Substitutions in a minibinder modelled against a thioredoxin

The target was the thiol reductase thioredoxin from Oceanospirillaceae: MDNTDIRLSSNGHSYPQPLAVAWFSARWCAPCKQLAPIIDRIKSAYQDRLHIEKIDVDDQPELAAEFGVRAVPTLVLISRKKVLSFTVGATPYSELSQWIDRYLDESGN

The starting design was a 92-residue minibinder: SNNMQLVVPMPGVIVPKEKAEKTRKKLEKKLKKLAGEDFEVKAKTKEKGDKYEAYALLPSREVIPSDEELDIYYEKAMKIKKKFKKWVEKNQ

Here is the predicted structure of the unmutated complex.
Amino acid sequence: MDNTDIRLSSNGHSYPQPLAVAWFSARWCAPCKQLAPIIDRIKSAYQDRLHIEKIDVDDQPELAAEFGVRAVPTLVLISRKKVLSFTVGATPYSELSQWIDRYLDESGN
Amino acid sequence: SNNMQLVVPMPGVIVPKEKAEKTRKKLEKKLKKLAGEDFEVKAKTKEKGDKYEAYALLPSREVIPSDEELDIYYEKAMKIKKKFKKWVEKNQ
Repeated sequence: MDNTDIRLSSNGHSYPQPLAVAWFSARWCAPCKQLAPIIDRIKSAYQDRLHIEKIDVDDQPELAAEFGVRAVPTLVLISRKKVLSFTVGATPYSELSQWIDRYLDESGN
Repeated sequence: SNNMQLVVPMPGVIVPKEKAEKTRKKLEKKLKKLAGEDFEVKAKTKEKGDKYEAYALLPSREVIPSDEELDIYYEKAMKIKKKFKKWVEKNQ
């Protein structure tokens, strides 16, 4: 396996999906709490088409810095080896769903 | 509006386990003096091998509504980080 794949945790666990969302969050972050149920809806709607990895910036500040994350919540959309897009702040479900759909047909390219 | 809160990590210090809480409190106290009213201070410890790291983050106290305001808060936080880093280096 090529070790240039983007890592989403300190453990370096791989995921089979070609498309992933890195979800930068913090326990002290009020807008992050508002996003959580929306992410649950995304998980249910996309199931095995999308990997979602929650990254706690208190626990992994180095990973947040590596992705250039200055604020929470931040969602980073990733195709295996490259960052495709990101959104910052609490995002409504319909907007988030449209954002992800834009890249589903392009994953693995 | 974006509705976000700032994330700026501050430099940490590696110490033995028995000094970790005292060091965390020292970092917290200094950073609170530098941070003013715009920022909350989060000081933490985590295990790092057979030692501990005492470290901090400097989140914004308020929810930030736009990228333009985030840039302003970020510039303030980076000035605080520079002063804090110099203090940590002096006290090593």

The site on the target comprised Trp28 to Pro31, Val57 to Ala64, the loop from Val69 to Pro73, and Val88 to Pro92. The binder's N-terminal loop and first strand lay along it, with Asn3, Gln5 and Val7 making backbone hydrogen bonds to target Ala90, Val72 and Arg70, respectively. Its third and fourth strands faced target Trp28 and Asp58, and its second helix met target Arg70.

All structures and binding effects were computed, and none was measured. Each round substituted binder residues in the working design, the best obtained up to that point, and was judged against it.

In round 1, Leu6Ile resulted in a loss of predicted affinity. Both side chains, in the binder's N-terminal loop, only grazed target Trp28, Arg70 and Ala71, but neighboring Val7 lost its packing on target Trp28. Isoleucine branches close to the backbone and may have disturbed the lie of this segment.

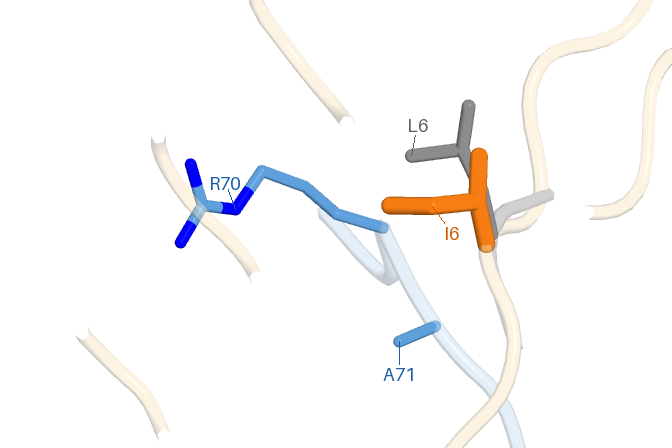
Leu6Ile beside target Arg70 and Ala71, with the old side chain in gray, the new one in orange and target residues in blue. Throughout, dashed lines are the polar contacts of just the one model drawn; some don't hold up in repeat predictions, and the text doesn't count them.

The Asp71Lys variant of round 2 was predicted to be strongly detrimental. Asp71, on the binder's second helix, had formed a salt bridge with target Arg70, whereas the variant could not be placed reliably on the target. Charge reversal probably turned an attraction into a repulsion.

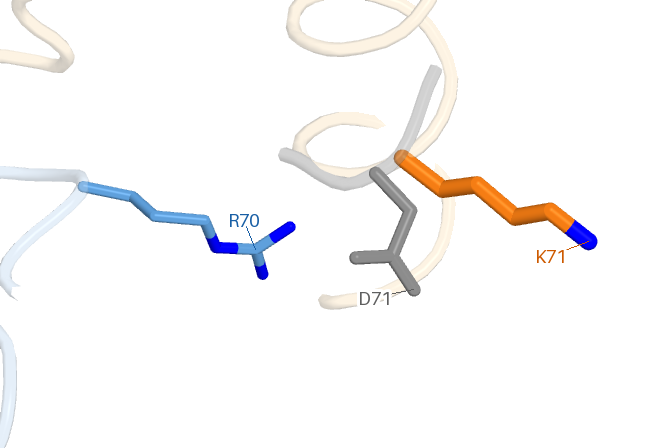
Asp71Lys near target Arg70, with the two designs superimposed.

With Leu6Ile/Leu57Val/Asp71Glu in round 3, predicted affinity fell sharply, and no dependable binding mode emerged. Leu57, on the binder's fourth strand, had rested against target Asp58, which a shorter valine might not reach. Glutamate kept the charge facing target Arg70 but lengthened the side chain. Leu6Ile had already been unfavorable alone, and the share of the other two was unresolved.

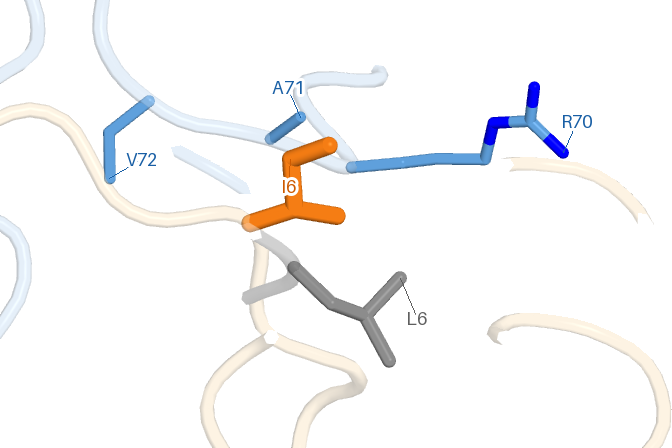
Leu6Ile beside target Arg70, Ala71 and Val72, with the two designs superimposed.

In round 4, the modelling put Asn3Ala/Gln5Asn/Leu70Phe far behind the working design, with its position on the target uncertain. Binder Asn3 and Gln5 had both lain against target Pro31, and Gln5 had also contacted Trp28 and the Ala30 backbone. Binder Leu70 had covered target Arg70 and Ala71. Shortening the loop side chains or enlarging the helix residue could each have spoiled the fit.

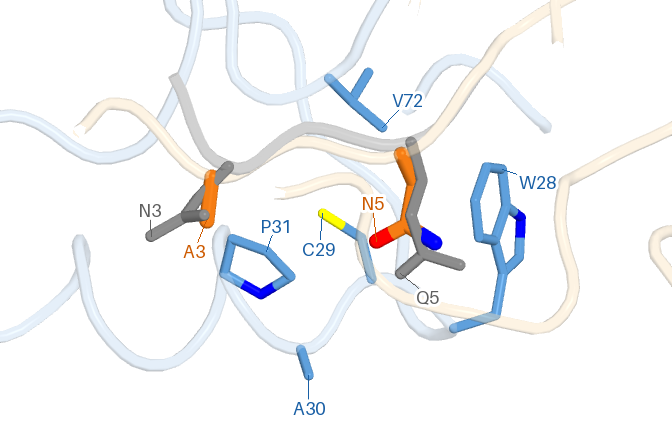
Gln5Asn and Asn3Ala with target Trp28 to Pro31 and Val72.

Much of the predicted affinity was lost as a result of Val7Asp/Pro59Tyr/Asp71Glu in round 5. The variant had no reliable placement. Binder Val7 had sat among target Trp28, Val57, Arg70, Ala71 and Val72, a largely nonpolar pocket where burying a carboxylate would be costly. The bulkier replacement for binder Pro59, which had touched target Trp28, and the longer acid at position 71 may also have contributed.

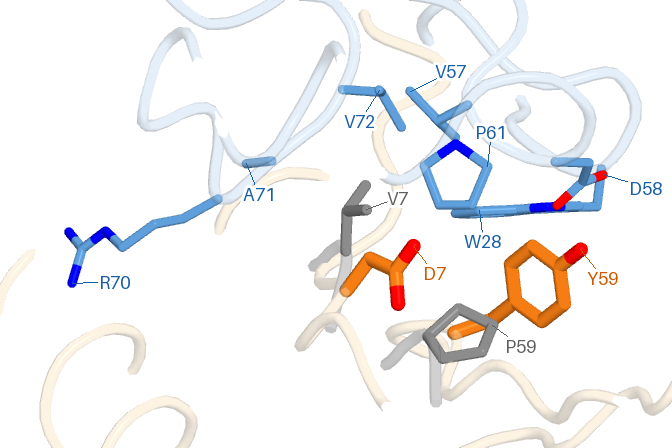
Val7Asp and Pro59Tyr near target Trp28, Val57 and Arg70 to Val72, with the two designs superimposed.

In round 6, Lys42Tyr was predicted to be beneficial, and it entered the working design. Both residues, on the binder's third strand, lay against target Trp28, but an aromatic ring plausibly matched the indole better than a flexible, charged chain. Binder Asn2 also gained contact with target Gly89, while Val7 lost its packing on target Val72 and Lys44 its salt bridge to target Asp58.

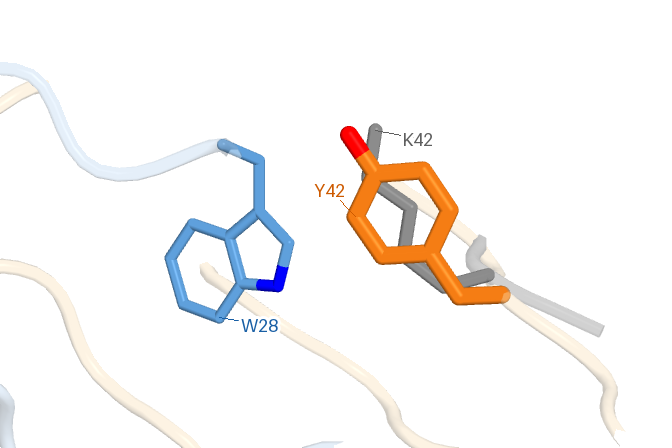
Lys42Tyr beside target Trp28.

With Leu57Arg/Tyr74Trp in round 7, computed affinity fell. Arg57 replaced packing on target Asp58 with a salt bridge, and Trp74, on the second helix, lay against target Arg70 as tyrosine had. Binder Tyr42 gained hydrogen bonds to target Trp28 and Asp58, while Val7 exchanged its contact with target Trp28 for one with Val72. The added polar contacts may not have repaid the cost of shedding water, but the cause was not isolated.

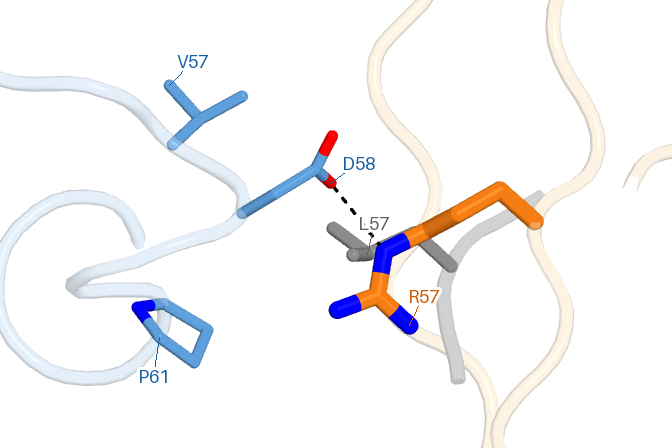
Leu57Arg with target Val57, Asp58 and Pro61.

Leu70Ala, in round 8, was predicted to come out level with the working design and was not retained. The leucine had packed against target Ala71, whereas alanine merely brushed target Arg70. This helix contact therefore appeared to contribute little.

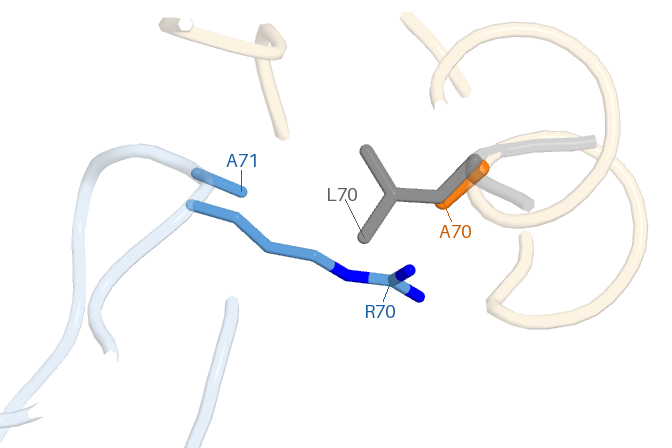
Leu70Ala near target Arg70 and Ala71.

In round 9, predicted affinity was gained with Asn3Arg/Val7Phe/Leu57Ile, and all three were carried forward. Arg3 kept the asparagine's contacts and added a hydrogen bond to target Gln34. Phe7 preserved the backbone bond to target Arg70 and extended its packing to target Ala64, Val69 and Val72. Ile57 reached target Pro61 as well as Asp58. Fuller nonpolar packing was a plausible explanation, although no single substitution could be credited.

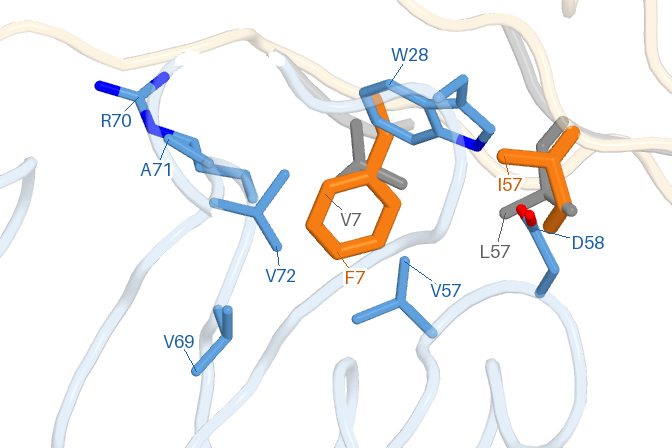
Val7Phe and Leu57Ile with target Trp28, Val57, Asp58 and Val69 to Val72.

The Glu53Lys variant of round 10 was judged inconsequential for predicted binding and was set aside. On the binder's fourth strand, it replaced a like-charge approach to target Glu62 with a salt bridge. Water may have screened both interactions enough to make the difference unimportant.

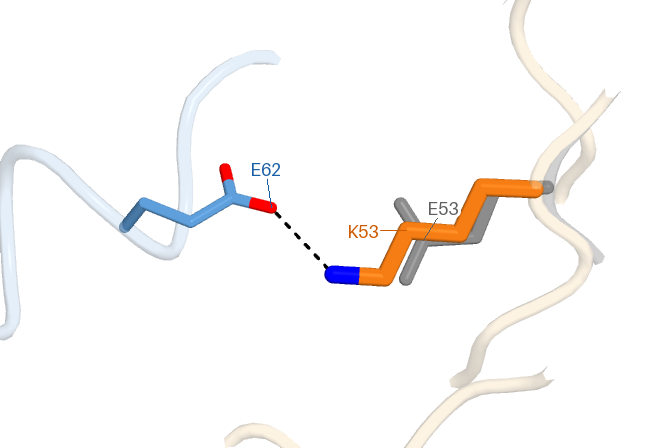
Glu53Lys near target Glu62.

With Phe7Val/Tyr42Lys/Pro59Val in round 11, predicted affinity stayed about where it was, and the working design was kept. Val7 gave up packing on target Ala64, Val69, Arg70 and Ala71, and binder Leu6 lost contact with target Arg70. Lys42 and Val59 still lay against target Trp28. Reversing two earlier substitutions thus carried no evident net cost. Either Val59 compensated, or the aromatic rings mattered less in this background than their contacts suggested.

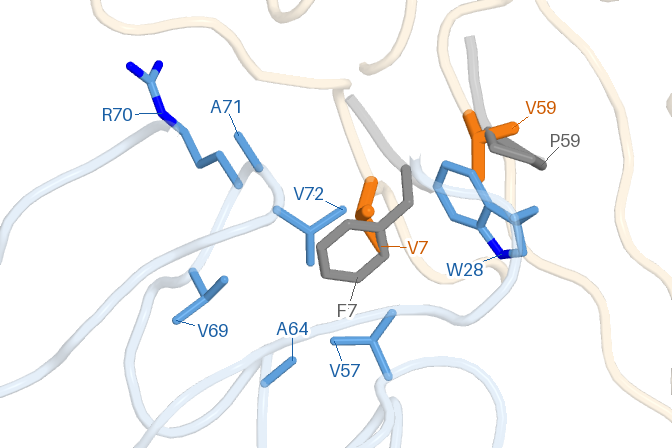
Phe7Val and Pro59Val with target Trp28, Val57, Ala64 and Val69 to Val72.

In round 12, Arg3Asn/Glu62Lys came out ahead in the predictions and became the working design. The restored asparagine lost the hydrogen bond to target Gln34 but kept the contacts with target Pro31 and Ala90. Binder position 62, in a loop, made no persistent contact with the target as either residue. The contacts did not explain the gain.

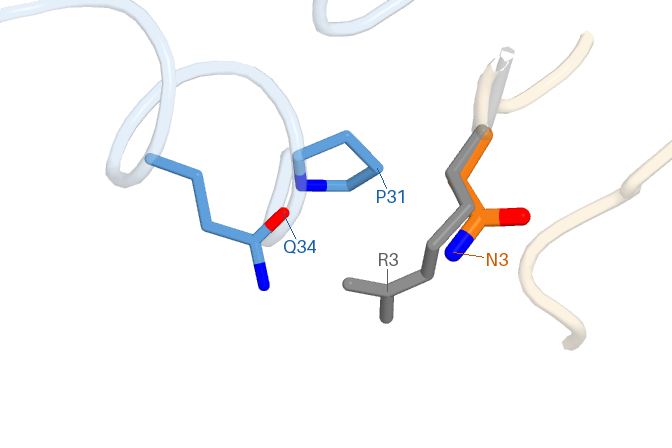
Arg3Asn with target Pro31 and Gln34.

Glu53Leu/Tyr74Val led to a loss of predicted affinity in round 13. Leu53 removed the like-charge approach to target Glu62 but scarcely reached that residue, and Val74 still lay against target Arg70. An exposed leucine, or a valine poorly suited to a helix, might have been responsible, but the contacts gave no clear cause.

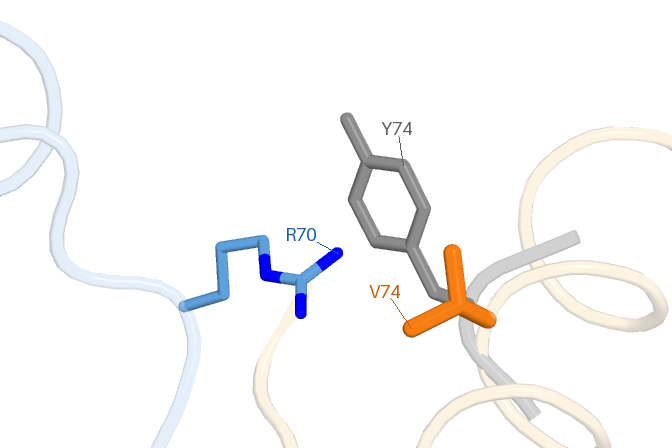
Tyr74Val beside target Arg70.

In round 14, Gln5Tyr/Phe7Glu/Tyr42Val was predicted to be severely detrimental. The binder adopted a different pose, in which Glu7 had left the nonpolar pocket for target Ser85, Phe86 and Tyr103. Tyr5 only skimmed target Val83 and Leu84, and Val42 had no lasting partner, so all three positions had lost target Trp28. As in round 5, the result was consistent with the pocket rejecting an acid, although other substitutions again accompanied it.

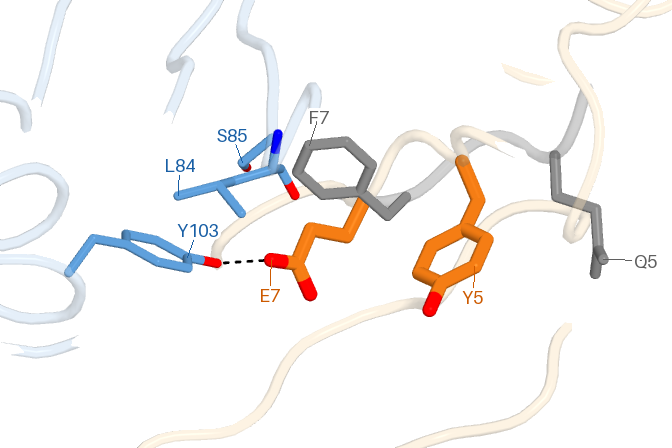
Phe7Glu and Gln5Tyr with target Leu84, Ser85 and Tyr103, with the two designs superimposed.

With Tyr74Asn in round 15, modelled affinity was essentially unchanged, and the tyrosine was kept. Asparagine made only glancing contact with target Arg70, while binder Lys48 gained a salt bridge to target Glu62. The ring appeared dispensable, unless the new bridge offset its removal, so loss of bulk at position 74 was an unlikely sole explanation for round 13.

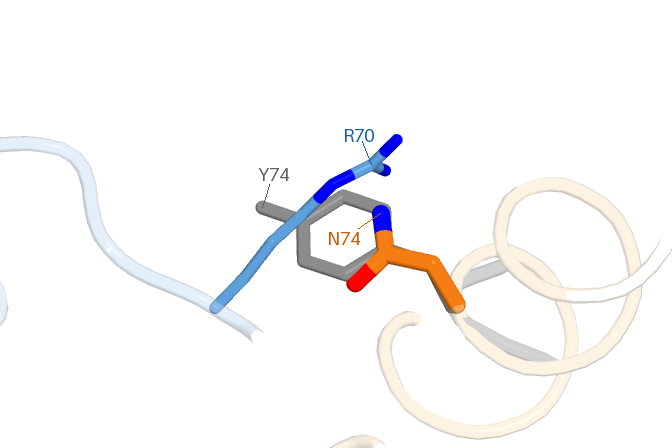
Tyr74Asn near target Arg70.

Asn3His/Gln5Tyr/Leu6Thr, in round 16, was predicted to fall far behind the working design. Positions 3 and 5 kept their backbone-to-backbone bonds, but His3 lost contact with target Pro31, and Tyr5 touched target Cys29 while losing the hydrogen bond to the Ala30 backbone. Thr6 exchanged packing on target Arg70 for a hydrogen bond to its backbone, and binder Lys46 lost its bond to the target Asp59 backbone. The loop may have accommodated the rings poorly, or suffered from branching at position 6 as in round 1.

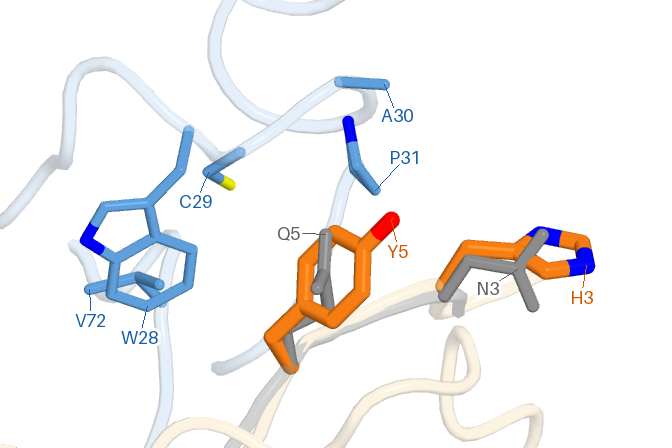
Gln5Tyr and Asn3His with target Trp28 to Pro31 and Val72.

In round 17, a large loss of predicted affinity followed from Phe7Gly/Pro59Phe. The binder shifted, so that Gly7 paired with the backbone of target Phe86 and Phe59 lay against target Arg102 and Tyr103 instead of Trp28. Binder Asn2 lost target Gly89 and Ala90, and Pro9 lost target Pro61. Emptying the pocket probably removed an anchor, though a ring at position 59 may also have crowded target Trp28.

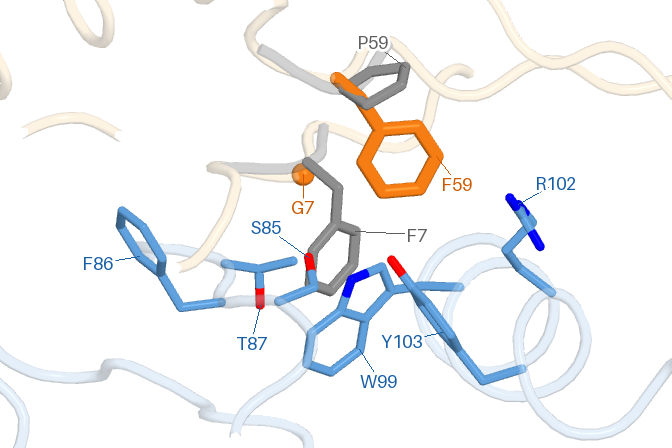
Phe7Gly and Pro59Phe with target Ser85 to Thr87, Trp99, Arg102 and Tyr103, with the two designs superimposed.

The Leu6Met/Tyr55Phe/Ile57Glu variant of round 18 was computed to be highly detrimental and yielded no trustworthy pose. Binder Leu6 had packed on target Arg70. Phenylalanine lacked the hydroxyl with which Tyr55, on the fourth strand, could bond to the target Asp58 backbone, and Glu57 put an acid where isoleucine had touched target Asp58 and Pro61. Charge repulsion was plausible but was not tested separately.

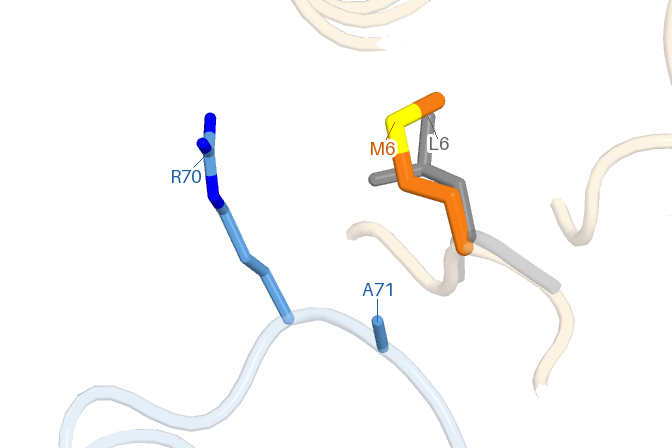
Leu6Met near target Arg70 and Ala71, with the two designs superimposed.

With Gln5Asn in round 19, predicted affinity held steady, and glutamine was retained. The shorter amide lost target Pro31 and the bond to the Ala30 backbone but kept its packing on target Trp28 and its backbone pairing with Val72. The lost contacts thus seemed dispensable, which suggested that this substitution alone did not account for round 4, although the background differed.

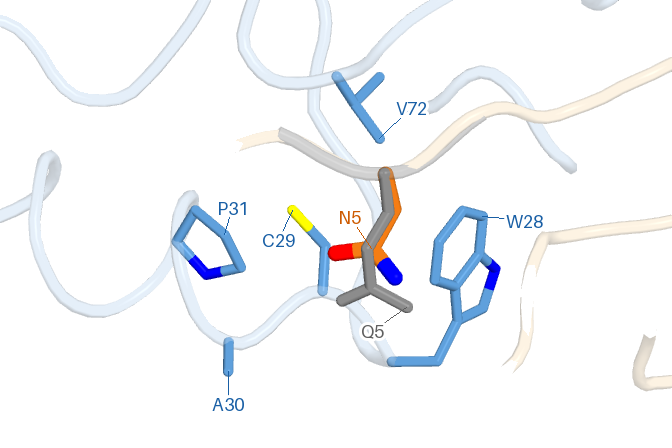
Gln5Asn with target Trp28 to Pro31 and Val72.

The best design overall was that of round 12, which differed from the start by Val7Phe/Lys42Tyr/Leu57Ile/Glu62Lys. It was predicted to bind far better than the starting design, and its interface was modelled with confidence.

Its sequence was: SNNMQLFVPMPGVIVPKEKAEKTRKKLEKKLKKLAGEDFEVYAKTKEKGDKYEAYAILPSRKVIPSDEELDIYYEKAMKIKKKFKKWVEKNQ

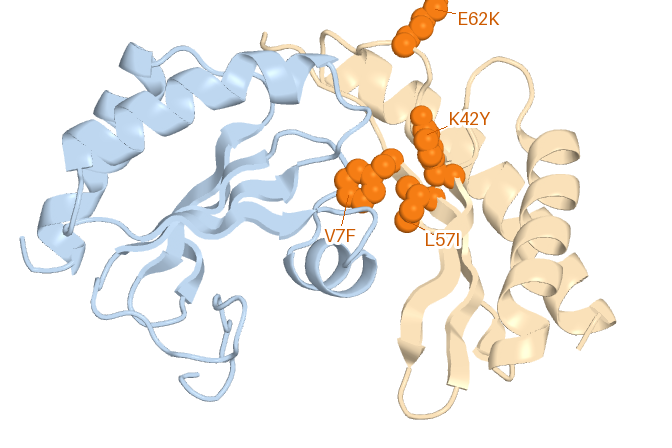
The final complex, with the target in pale blue, the binder in pale orange and the side chains that differ from the start as orange spheres.

Overall, the predictions favored a binder whose positions 3, 5 and 7 paired with the backbone of target Ala90, Val72 and Arg70. They favored asparagine at 3, an amide at 5, leucine at 6, and a nonpolar side chain at 7, phenylalanine or valine, in the pocket by target Trp28, Val57 and Val72. Around this segment they favored tyrosine at 42, though lysine could serve, and compact proline or valine at 59 against target Trp28. The best design also held Tyr55 and Ile57 against target Asp58 and Pro61, and Asp71 opposite target Arg70. Binder positions 53, 70 and 74 each tolerated a substitution, and new salt bridges did not reliably help.

The clearest substitutions to avoid, predicted to be unfavorable on their own, were lysine at 71 and isoleucine at 6. Acids or glycine at 7, aromatic rings at 5 or 59, charged residues at 57 and glutamate at 71 appeared only in combinations predicted to bind less well, and so warranted caution without being individually implicated.